A lone tyrosine stood among the residues of this site on a polyhydroxyalkanoic acid synthase from Pseudomonadota, in a surface built largely from helices rich in phenylalanine and leucine. The binder was a nanobody, numbered here sequentially along its chain.

Target sequence: MSNFVIHREHGISKAQAFEITEDWIVSAEKDYKMHCDVVRSDEQIRVNFSRAGVTGTLTVDDKVFDMQAKLGFLFKSFLPLIEKTVNQNLDNALQAVKDR

Starting nanobody: DVQLQASGGGSVQAGGSLRLSCVASQNVSSFLIIGWYRQVPGSQRERVALIILIAIDYAGSVEGRFTISRDNAKNSIYLQMNNLKPEDSAVYYCRAISGNSYWGQGTQVTVSS

Predicted complex (target, then binder):
Amino acid sequence: MSNFVIHREHGISKAQAFEITEDWIVSAEKDYKMHCDVVRSDEQIRVNFSRAGVTGTLTVDDKVFDMQAKLGFLFKSFLPLIEKTVNQNLDNALQAVKDR
Amino acid sequence: DVQLQASGGGSVQAGGSLRLSCVASQNVSSFLIIGWYRQVPGSQRERVALIILIAIDYAGSVEGRFTISRDNAKNSIYLQMNNLKPEDSAVYYCRAISGNSYWGQGTQVTVSS
């Protein structure tokens, strides 16, 4: 398994960060058939997600999006593209919230 | 095993459009990476457009001209190719990755000046 880590300070409100996170959970379950175990508190959302070939944790609080995942061997050569794509997608989501 | 069937290739004048389709034998959302590559004779297959998890990645040479999309109900992905150029001429392949890597049969795209 290959490790994949994203750690991003987001610079938006906690409520906005949680909204982005809730939208991602819906997409992950509906579109990618991930199983998500979610723990919600006033301080953070923690998501343990899994499917064949992917396991990981997303933790979101008032300052950061922190994702740590393990990806199956076939994804190893794609890690740079996955990292670029995930970061770009997060940039777009953050910009969309800031433009409101 | 997964089967991928690519179609929609053909001949077109420069500036024209084509839409490629790829039908999978399984639900396309079950693949963490799915998309399109192309190959000119004598070269390696090169990335054109990929859906990676929930995000889309395009090769720089096609960005703004090509659009990848997915229809989960039809187990299909599409590549809308606009403003085609002679350098876009190639055999186009769909590819899907989960536990294994699967390739479709190619579909020829020929763009004449």

All structures were computed, and each effect described rests on a prediction of interface quality rather than a measurement.

Initially, the nanobody's CDR1 met target Asp31, Arg51, Phe75 and Phe78, CDR2 reached target Tyr32, Leu81, Ile82 and Thr85, and CDR3 also leaned on the phenylalanines. Every mutation below was in the nanobody, made on the parent sequence, meaning the best design up to that point.

## Variant 1: CDR1 and CDR2

Ser29→Phe/Phe31→Tyr/Ile54→Leu replaced a serine hydrogen-bonded to the backbone of target Asp31, a phenylalanine without steady contact, and an isoleucine against target Tyr32. Predicted binding was essentially unchanged, and the parent sequence stayed. Leu54 kept its backbone bond to target Tyr32 and reached target Trp24 and Ser27, perhaps offsetting the bond lost at position 29.

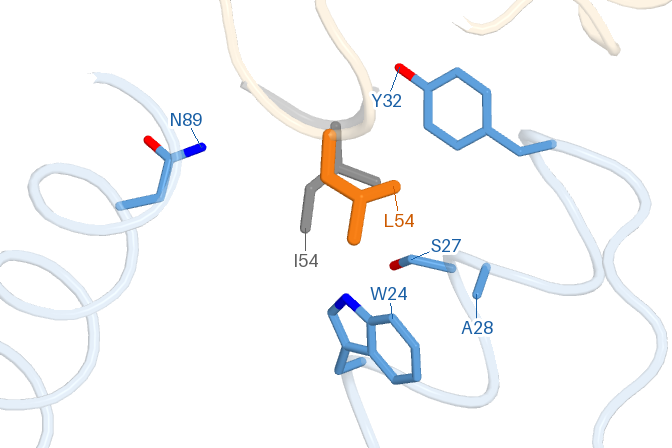
Ile54→Leu near target Trp24, Ser27 and Tyr32, with the old side chain gray, the new one orange and target residues blue. Here and below, any dashes link polar atoms that lie close in one sampled model; the discussion ignores those that don't recur across predictions.

## Variant 2: CDR2 and CDR3

In Ile52→Val/Asp57→Tyr/Ser98→Asp, the isoleucine had rested on target Leu81 and Ile82, while the aspartate had grazed target Leu81 and Lys84, and the serine target Phe75. The modelled interaction became much stronger, making this the parent sequence. The nanobody shifted, setting Val52 against target Phe75 and Phe78, and Tyr57 against Phe78; Asp98 made no steady contact. An aromatic ring plausibly suited this nonpolar surface better than a carboxylate, although no mutation was tested alone.

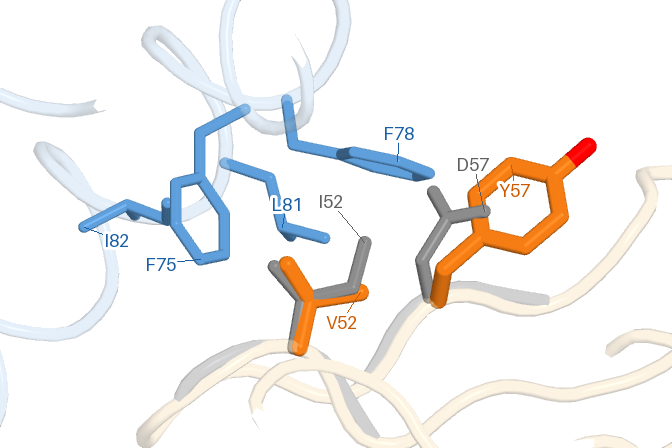
Ile52→Val/Asp57→Tyr beside target Phe75, Phe78, Leu81 and Ile82.

## Variant 3: Positions 53, 56 and 97

Leu53→Gln/Ile56→Leu/Ile97→Leu altered CDR2 residues that lay on target Val54 and Phe75 (Leu53) or brushed target Leu81 (Ile56), and a CDR3 residue on target Leu74. The combination was predicted to impair binding severely. In a shifted pose, Gln53 hydrogen-bonded to target Asn89 and Leu97 added target Phe75 and Phe78. These gains apparently could not repay removing leucine from a hydrophobic contact.

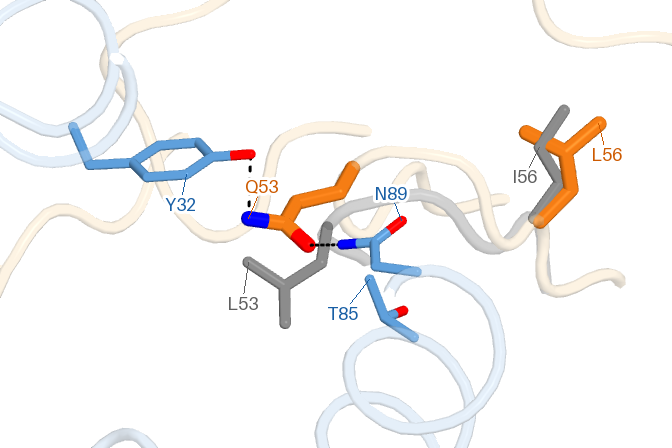
Leu53→Gln/Ile56→Leu with target Tyr32, Thr85 and Asn89.

## Variant 4: Positions 30, 32 and 57

Before Ser30→Gly/Leu32→Phe/Tyr57→Asp, the backbone of CDR1 Ser30 bonded to target Arg51, Leu32 sat among target Arg51, Ala52, Leu74 and Phe75, and Tyr57 touched target Phe78. The modelled interaction weakened greatly. The pose moved, with Phe32 reaching target Tyr32 and Met34 and Asp57 meeting target Leu81. Losing the tyrosine ring may have outweighed a new salt bridge from Asp98 to target Arg51.

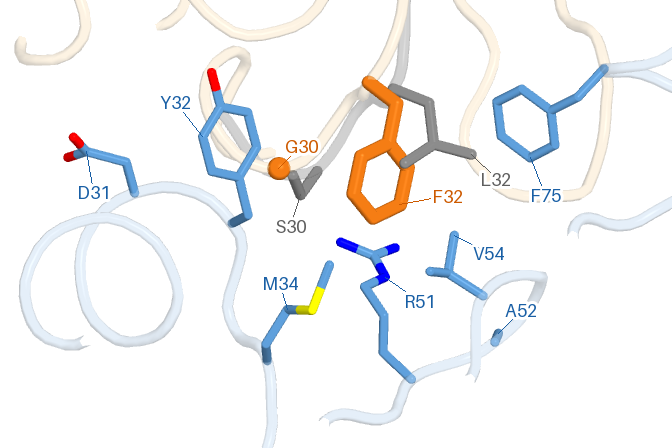
Ser30→Gly/Leu32→Phe near target Asp31, Tyr32, Arg51 and Phe75.

## Variant 5: Positions 30, 52 and 53

Ser30→Gln/Val52→Met/Leu53→Tyr enlarged the serine bonded to target Arg51 and the CDR2 pair adjoining target Phe75. Predicted binding fell sharply. No reliable complex emerged, so crowding is only a possible explanation.

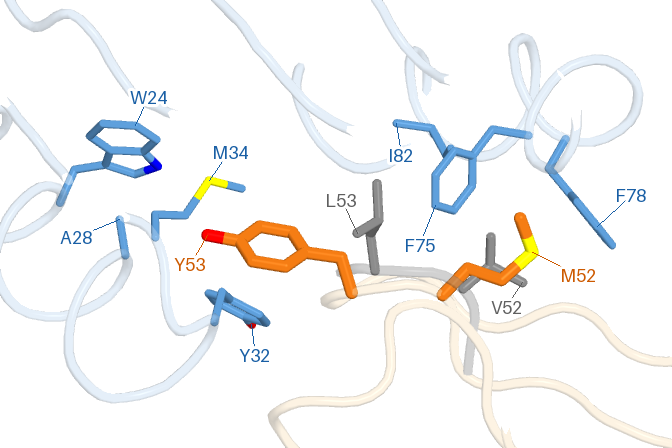
Val52→Met/Leu53→Tyr near target Tyr32, Phe75 and Phe78.

## Variant 6: Positions 27, 50 and 52

Asn27→Leu/Leu50→Val/Val52→Ile changed a CDR1 residue skimming target Lys33 and two CDR2 residues resting on target Phe78. This was predicted to impair binding heavily. The nanobody could not be placed with confidence; even modest reshaping beside that ring may have spoiled the fit.

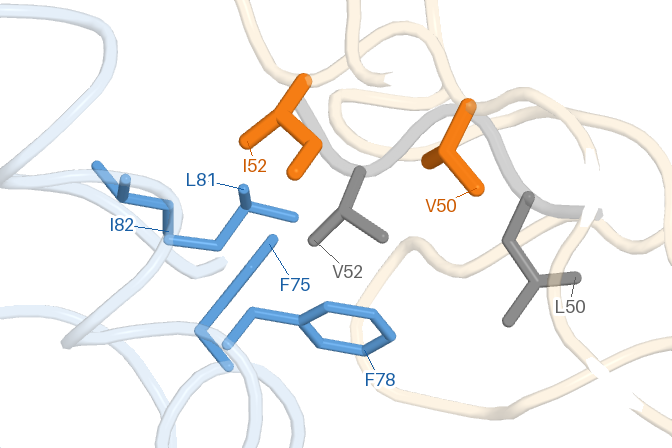
Leu50→Val/Val52→Ile beside target Phe75, Phe78, Leu81 and Ile82.

## Variant 7: Positions 32, 33 and 55

Leu32→Arg/Ile33→Val/Ala55→Tyr involved CDR1 residues covering target Leu74 and Phe75, and a CDR2 alanine against target Leu81, Ile82 and Thr85. The modelled interaction was far weaker, with no dependable pose. Arginine near target Arg51, or a large ring in the alanine's space, could have been responsible.

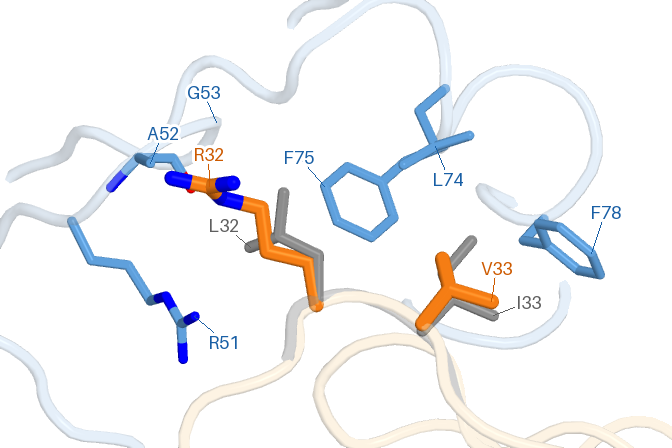
Leu32→Arg/Ile33→Val near target Arg51, Leu74, Phe75 and Phe78.

## Variant 8: All three loops

Ile33→Val/Ile54→Asn/Ile97→Leu exchanged three isoleucines: the first on target Leu74, Phe75 and Phe78, the second on target Tyr32, Thr85 and Val86, the third on target Leu74. The set was predicted to improve binding markedly and became the parent sequence.

The pose shifted again. Asn54 hydrogen-bonded to target Asn89 and, through its backbone, to target Tyr32. Val33 retained the phenylalanines, Leu97 spanned both plus target Leu74, and framework Arg47 bonded to target Ser77. An amide probably suited the patch's polar edge, but credit belonged to the set. The mutations at 33 and 97 had each appeared in a weaker variant, showing how a combination can conceal the value of its parts.

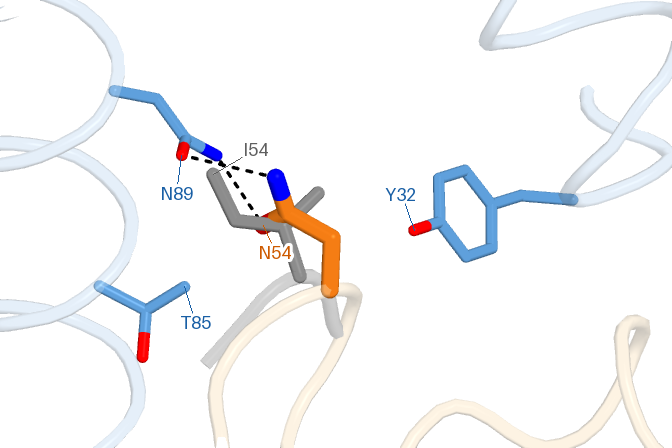
Ile54→Asn with target Tyr32, Thr85 and Asn89.

## Variant 9: Along CDR2

Leu50→Met/Val52→Asp/Tyr57→Val started from the new arrangement, in which Leu50 touched target Phe78 and Val52 target Leu81 and Ile82. Tyr57 lay along target Leu81 and Lys84, hydrogen-bonding to target Thr85 and the helix backbone. The modelled interaction became far weaker, and placement was uncertain. Burying a charge and removing the tyrosine were both likely costs.

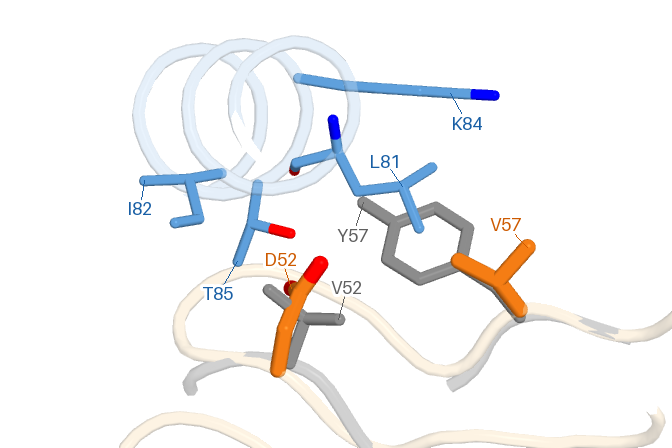
Val52→Asp/Tyr57→Val beside target Leu81, Ile82, Lys84 and Thr85.

## Variant 10: Positions 53, 57 and 95

Leu53→Gly/Tyr57→Asn/Arg95→Ser shortened the leucine now on target Tyr32 and Thr85, the tyrosine along the helix, and a CDR3 arginine grazing target Phe78. A large loss of binding was predicted. No convincing pose remained, perhaps because so much packing surface had gone.

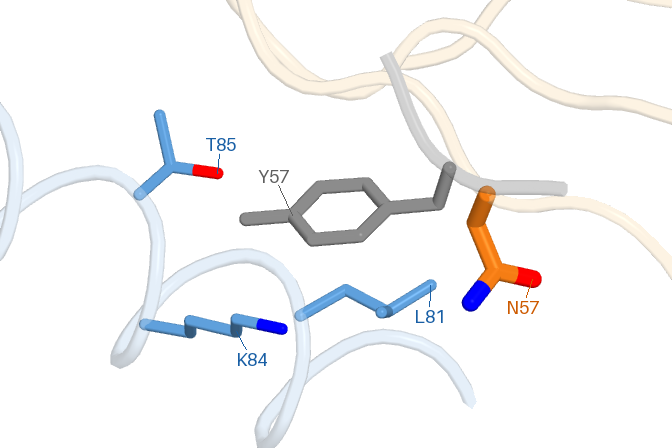
Tyr57→Asn near target Leu81, Lys84 and Thr85.

## Variant 11: Positions 53, 54 and 97

Leu53→Arg/Asn54→His/Leu97→Met replaced the CDR2 pair at target Tyr32, including the partner of target Asn89, and the CDR3 leucine over the target's phenylalanines. The mutations were predicted to impair binding greatly. Without a trustworthy structure, the charge introduced at a packing position was only a suspect.

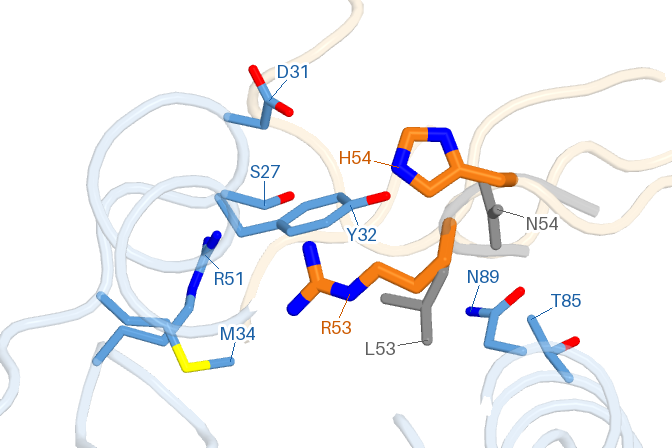
Leu53→Arg/Asn54→His near target Tyr32, Arg51, Thr85 and Asn89.

## Variant 12: Positions 29, 50 and 52

In Ser29→Asn/Leu50→Met/Val52→Leu, the serine had brushed target Asp31 and Tyr32, the leucine had touched target Phe78, and the valine target Leu81 and Ile82. The modelled interaction got weaker. Met50 kept its contact and Leu52 added target Phe78 and Thr85, but Arg47 lost target Ser77 and Phe78. The longer side chains may have displaced it.

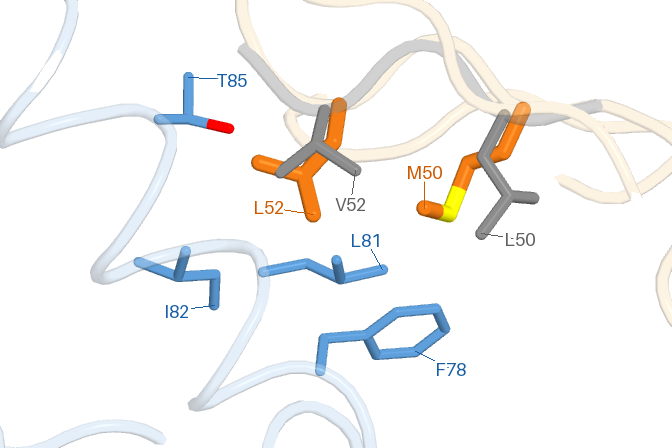
Leu50→Met/Val52→Leu against target Phe78, Leu81, Ile82 and Thr85.

## Variant 13: Positions 32, 53 and 54

Leu32→Val/Leu53→Val/Asn54→Gln altered three neighbours of target Tyr32, with Leu32 also touching target Arg51 and Phe75. Predicted binding dropped steeply. Val53 retained its partners, but Val32 left target Tyr32 and Arg51, and Gln54 lost the asparagine's hydrogen bonds. Side-chain length seemed to matter even where chemistry was conserved.

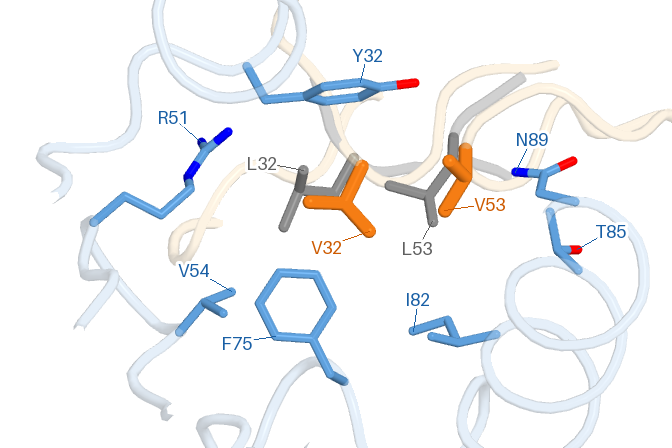
Leu32→Val/Leu53→Val near target Tyr32, Arg51, Phe75 and Thr85.

## Variant 14: Positions 32, 52 and 100

Leu32→Phe/Val52→Ile/Asn100→Gln enlarged the leucine on target Tyr32, Arg51 and Phe75, the valine on target Leu81 and Ile82, and a CDR3 residue skimming target Leu74. This was predicted to impair binding. Phe32 gained target Met34 and Val54, and Asp98 formed a salt bridge with target Arg51. However, Val33 left target Phe75 and Tyr57 lost its bond to the backbone of target Thr85, suggesting that added bulk unsettled other contacts.

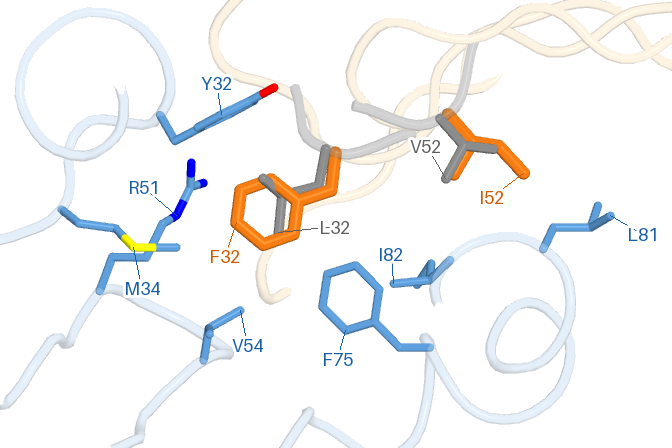
Leu32→Phe/Val52→Ile with target Tyr32, Met34, Phe75 and Ile82.

## Variant 15: Positions 57, 99 and 101

Tyr57→Met/Gly99→Phe/Ser101→Met removed the ring bonded to target Thr85 and changed two CDR3 residues lightly touching target Leu74. The modelled interaction weakened substantially. Met57 kept only target Leu81, having no hydroxyl to bond with. Phe99 settled on target Ala52 and Gly53, possibly explaining why Leu32 and Asp98 lost target Arg51.

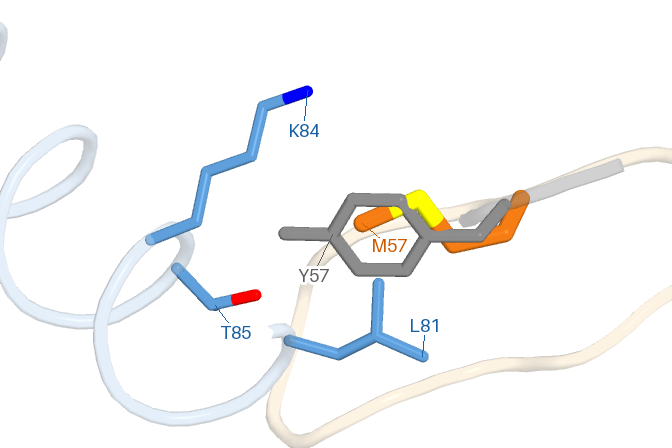
Tyr57→Met beside target Leu81, Lys84 and Thr85.

## Variant 16: Within CDR1

Ser29→Asn/Ser30→Asp/Val33→Phe changed the serines near target Asp31 and Arg51 and the valine on target Phe75 and Phe78. Binding was predicted to suffer badly. Asp30 preserved the backbone bond and Phe33 reached target Ile82, but Leu32 lost target Tyr32 and Asn54 lost target Asn89. The ring may have wedged the surfaces apart.

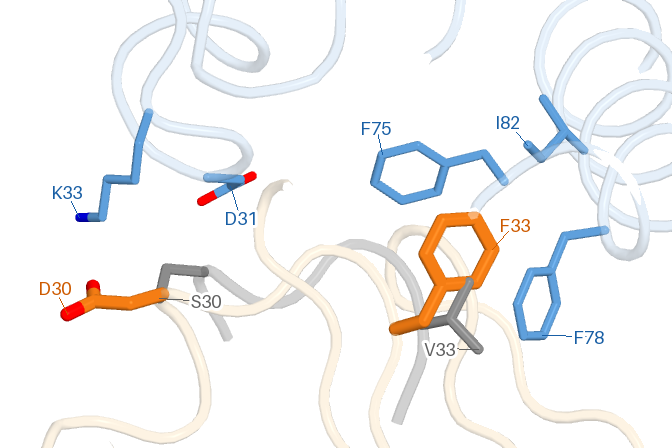
Ser30→Asp/Val33→Phe near target Asp31, Phe75, Phe78 and Ile82.

## Variant 17: Three leucines

Leu32→Ile/Leu53→Tyr/Leu97→Phe replaced the leucines flanking target Tyr32 and the one covering target Leu74, Phe75 and Phe78. The modelled interaction became much weaker. Tyr53 bonded to target Trp24 and Phe97 kept the same partners, yet Ile32 left target Tyr32, Val33 left target Phe75, and Leu50 left target Phe78. The new shapes probably meshed less closely.

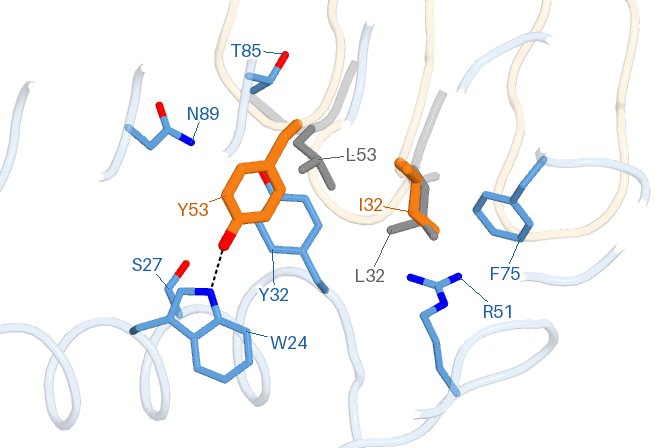
Leu32→Ile/Leu53→Tyr with target Trp24, Tyr32, Arg51 and Phe75.

## Variant 18: Positions 57, 95 and 97

Tyr57→Leu/Arg95→Val/Leu97→Asp affected the tyrosine on target Leu81 and Thr85, the arginine brushing target Phe78, and the leucine on the target's phenylalanines. The predicted impairment was severe, and the pose was unresolved. A carboxylate facing nonpolar rings likely compounded the loss of the tyrosine.

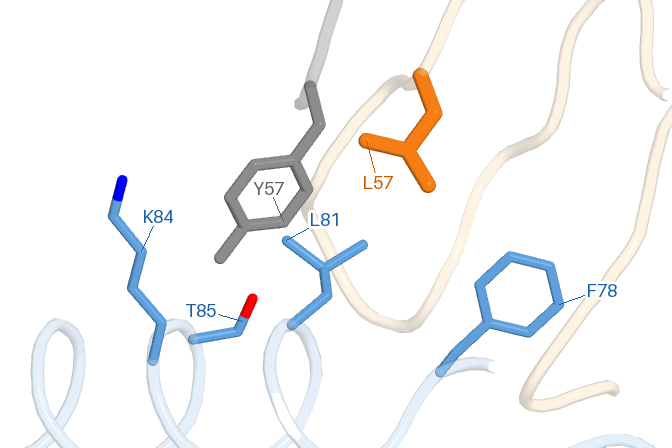
Tyr57→Leu near target Phe78, Leu81, Lys84 and Thr85.

## Variant 19: Positions 32, 95 and 99

Leu32→Glu/Arg95→Gly/Gly99→Ala exchanged the leucine on target Tyr32, Arg51 and Phe75, and two CDR3 residues making only glancing contact. The modelled interaction got far weaker. The nanobody shifted, leaving Glu32 against target Leu74 and Phe75 with no salt bridge to target Arg51. Those nonpolar neighbours probably accommodated the charge poorly.

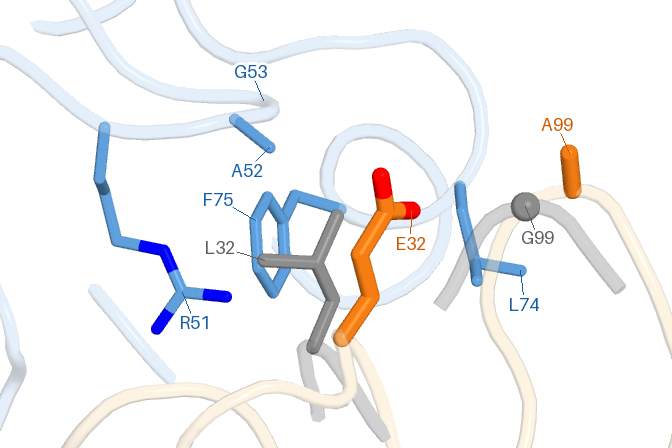
Leu32→Glu/Gly99→Ala near target Arg51, Leu74 and Phe75.

## What the predictions favored

Variant 8 was the best design overall, carrying Ile33→Val/Ile52→Val/Ile54→Asn/Asp57→Tyr/Ile97→Leu/Ser98→Asp. Its interface was confidently modelled, and its predicted binding far exceeded that of the starting nanobody.

Final nanobody: DVQLQASGGGSVQAGGSLRLSCVASQNVSSFLVIGWYRQVPGSQRERVALIVLNAIYYAGSVEGRFTISRDNAKNSIYLQMNNLKPEDSAVYYCRALDGNSYWGQGTQVTVSS

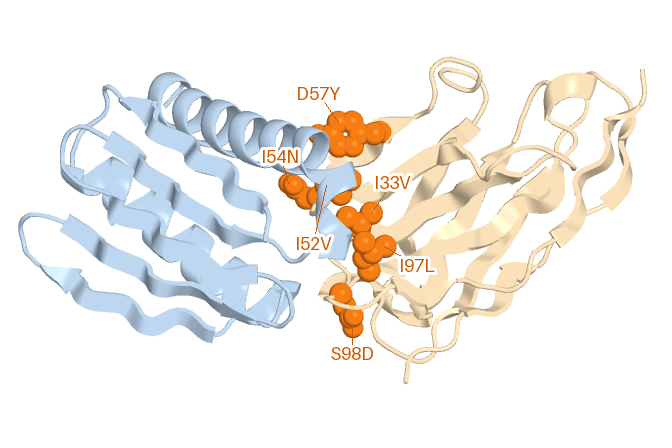
The final complex, with the target pale blue, the nanobody pale orange and side chains differing from the start as orange spheres.

The predictions favored moderately sized aliphatic side chains over the target's hydrophobic core: Val33 and Leu97 on target Phe75 and Phe78, Leu50 on target Phe78, Val52 on target Leu81 and Ile82, and Ala55 on target Thr85, with Leu32 and Leu53 flanking target Tyr32.

Around this core they favored well-placed hydrogen bonds: Asn54 to target Asn89 and Tyr32, Arg47 to target Ser77, and the backbones of Ser30 and Asp98 to target Arg51. Tyr57 supplied both packing and hydrogen bonding along the target helix, and every variant that replaced it fared much worse.

Because mutations came in groups, the warnings for individual positions remain inferences. The predictions disfavored charge at nanobody positions 32, 52, 53 and 97, aromatic bulk at 32, 33, 53, 55 and 97, and anything larger than valine at 52. Above all, they disfavored new contacts gained at the expense of the existing fit.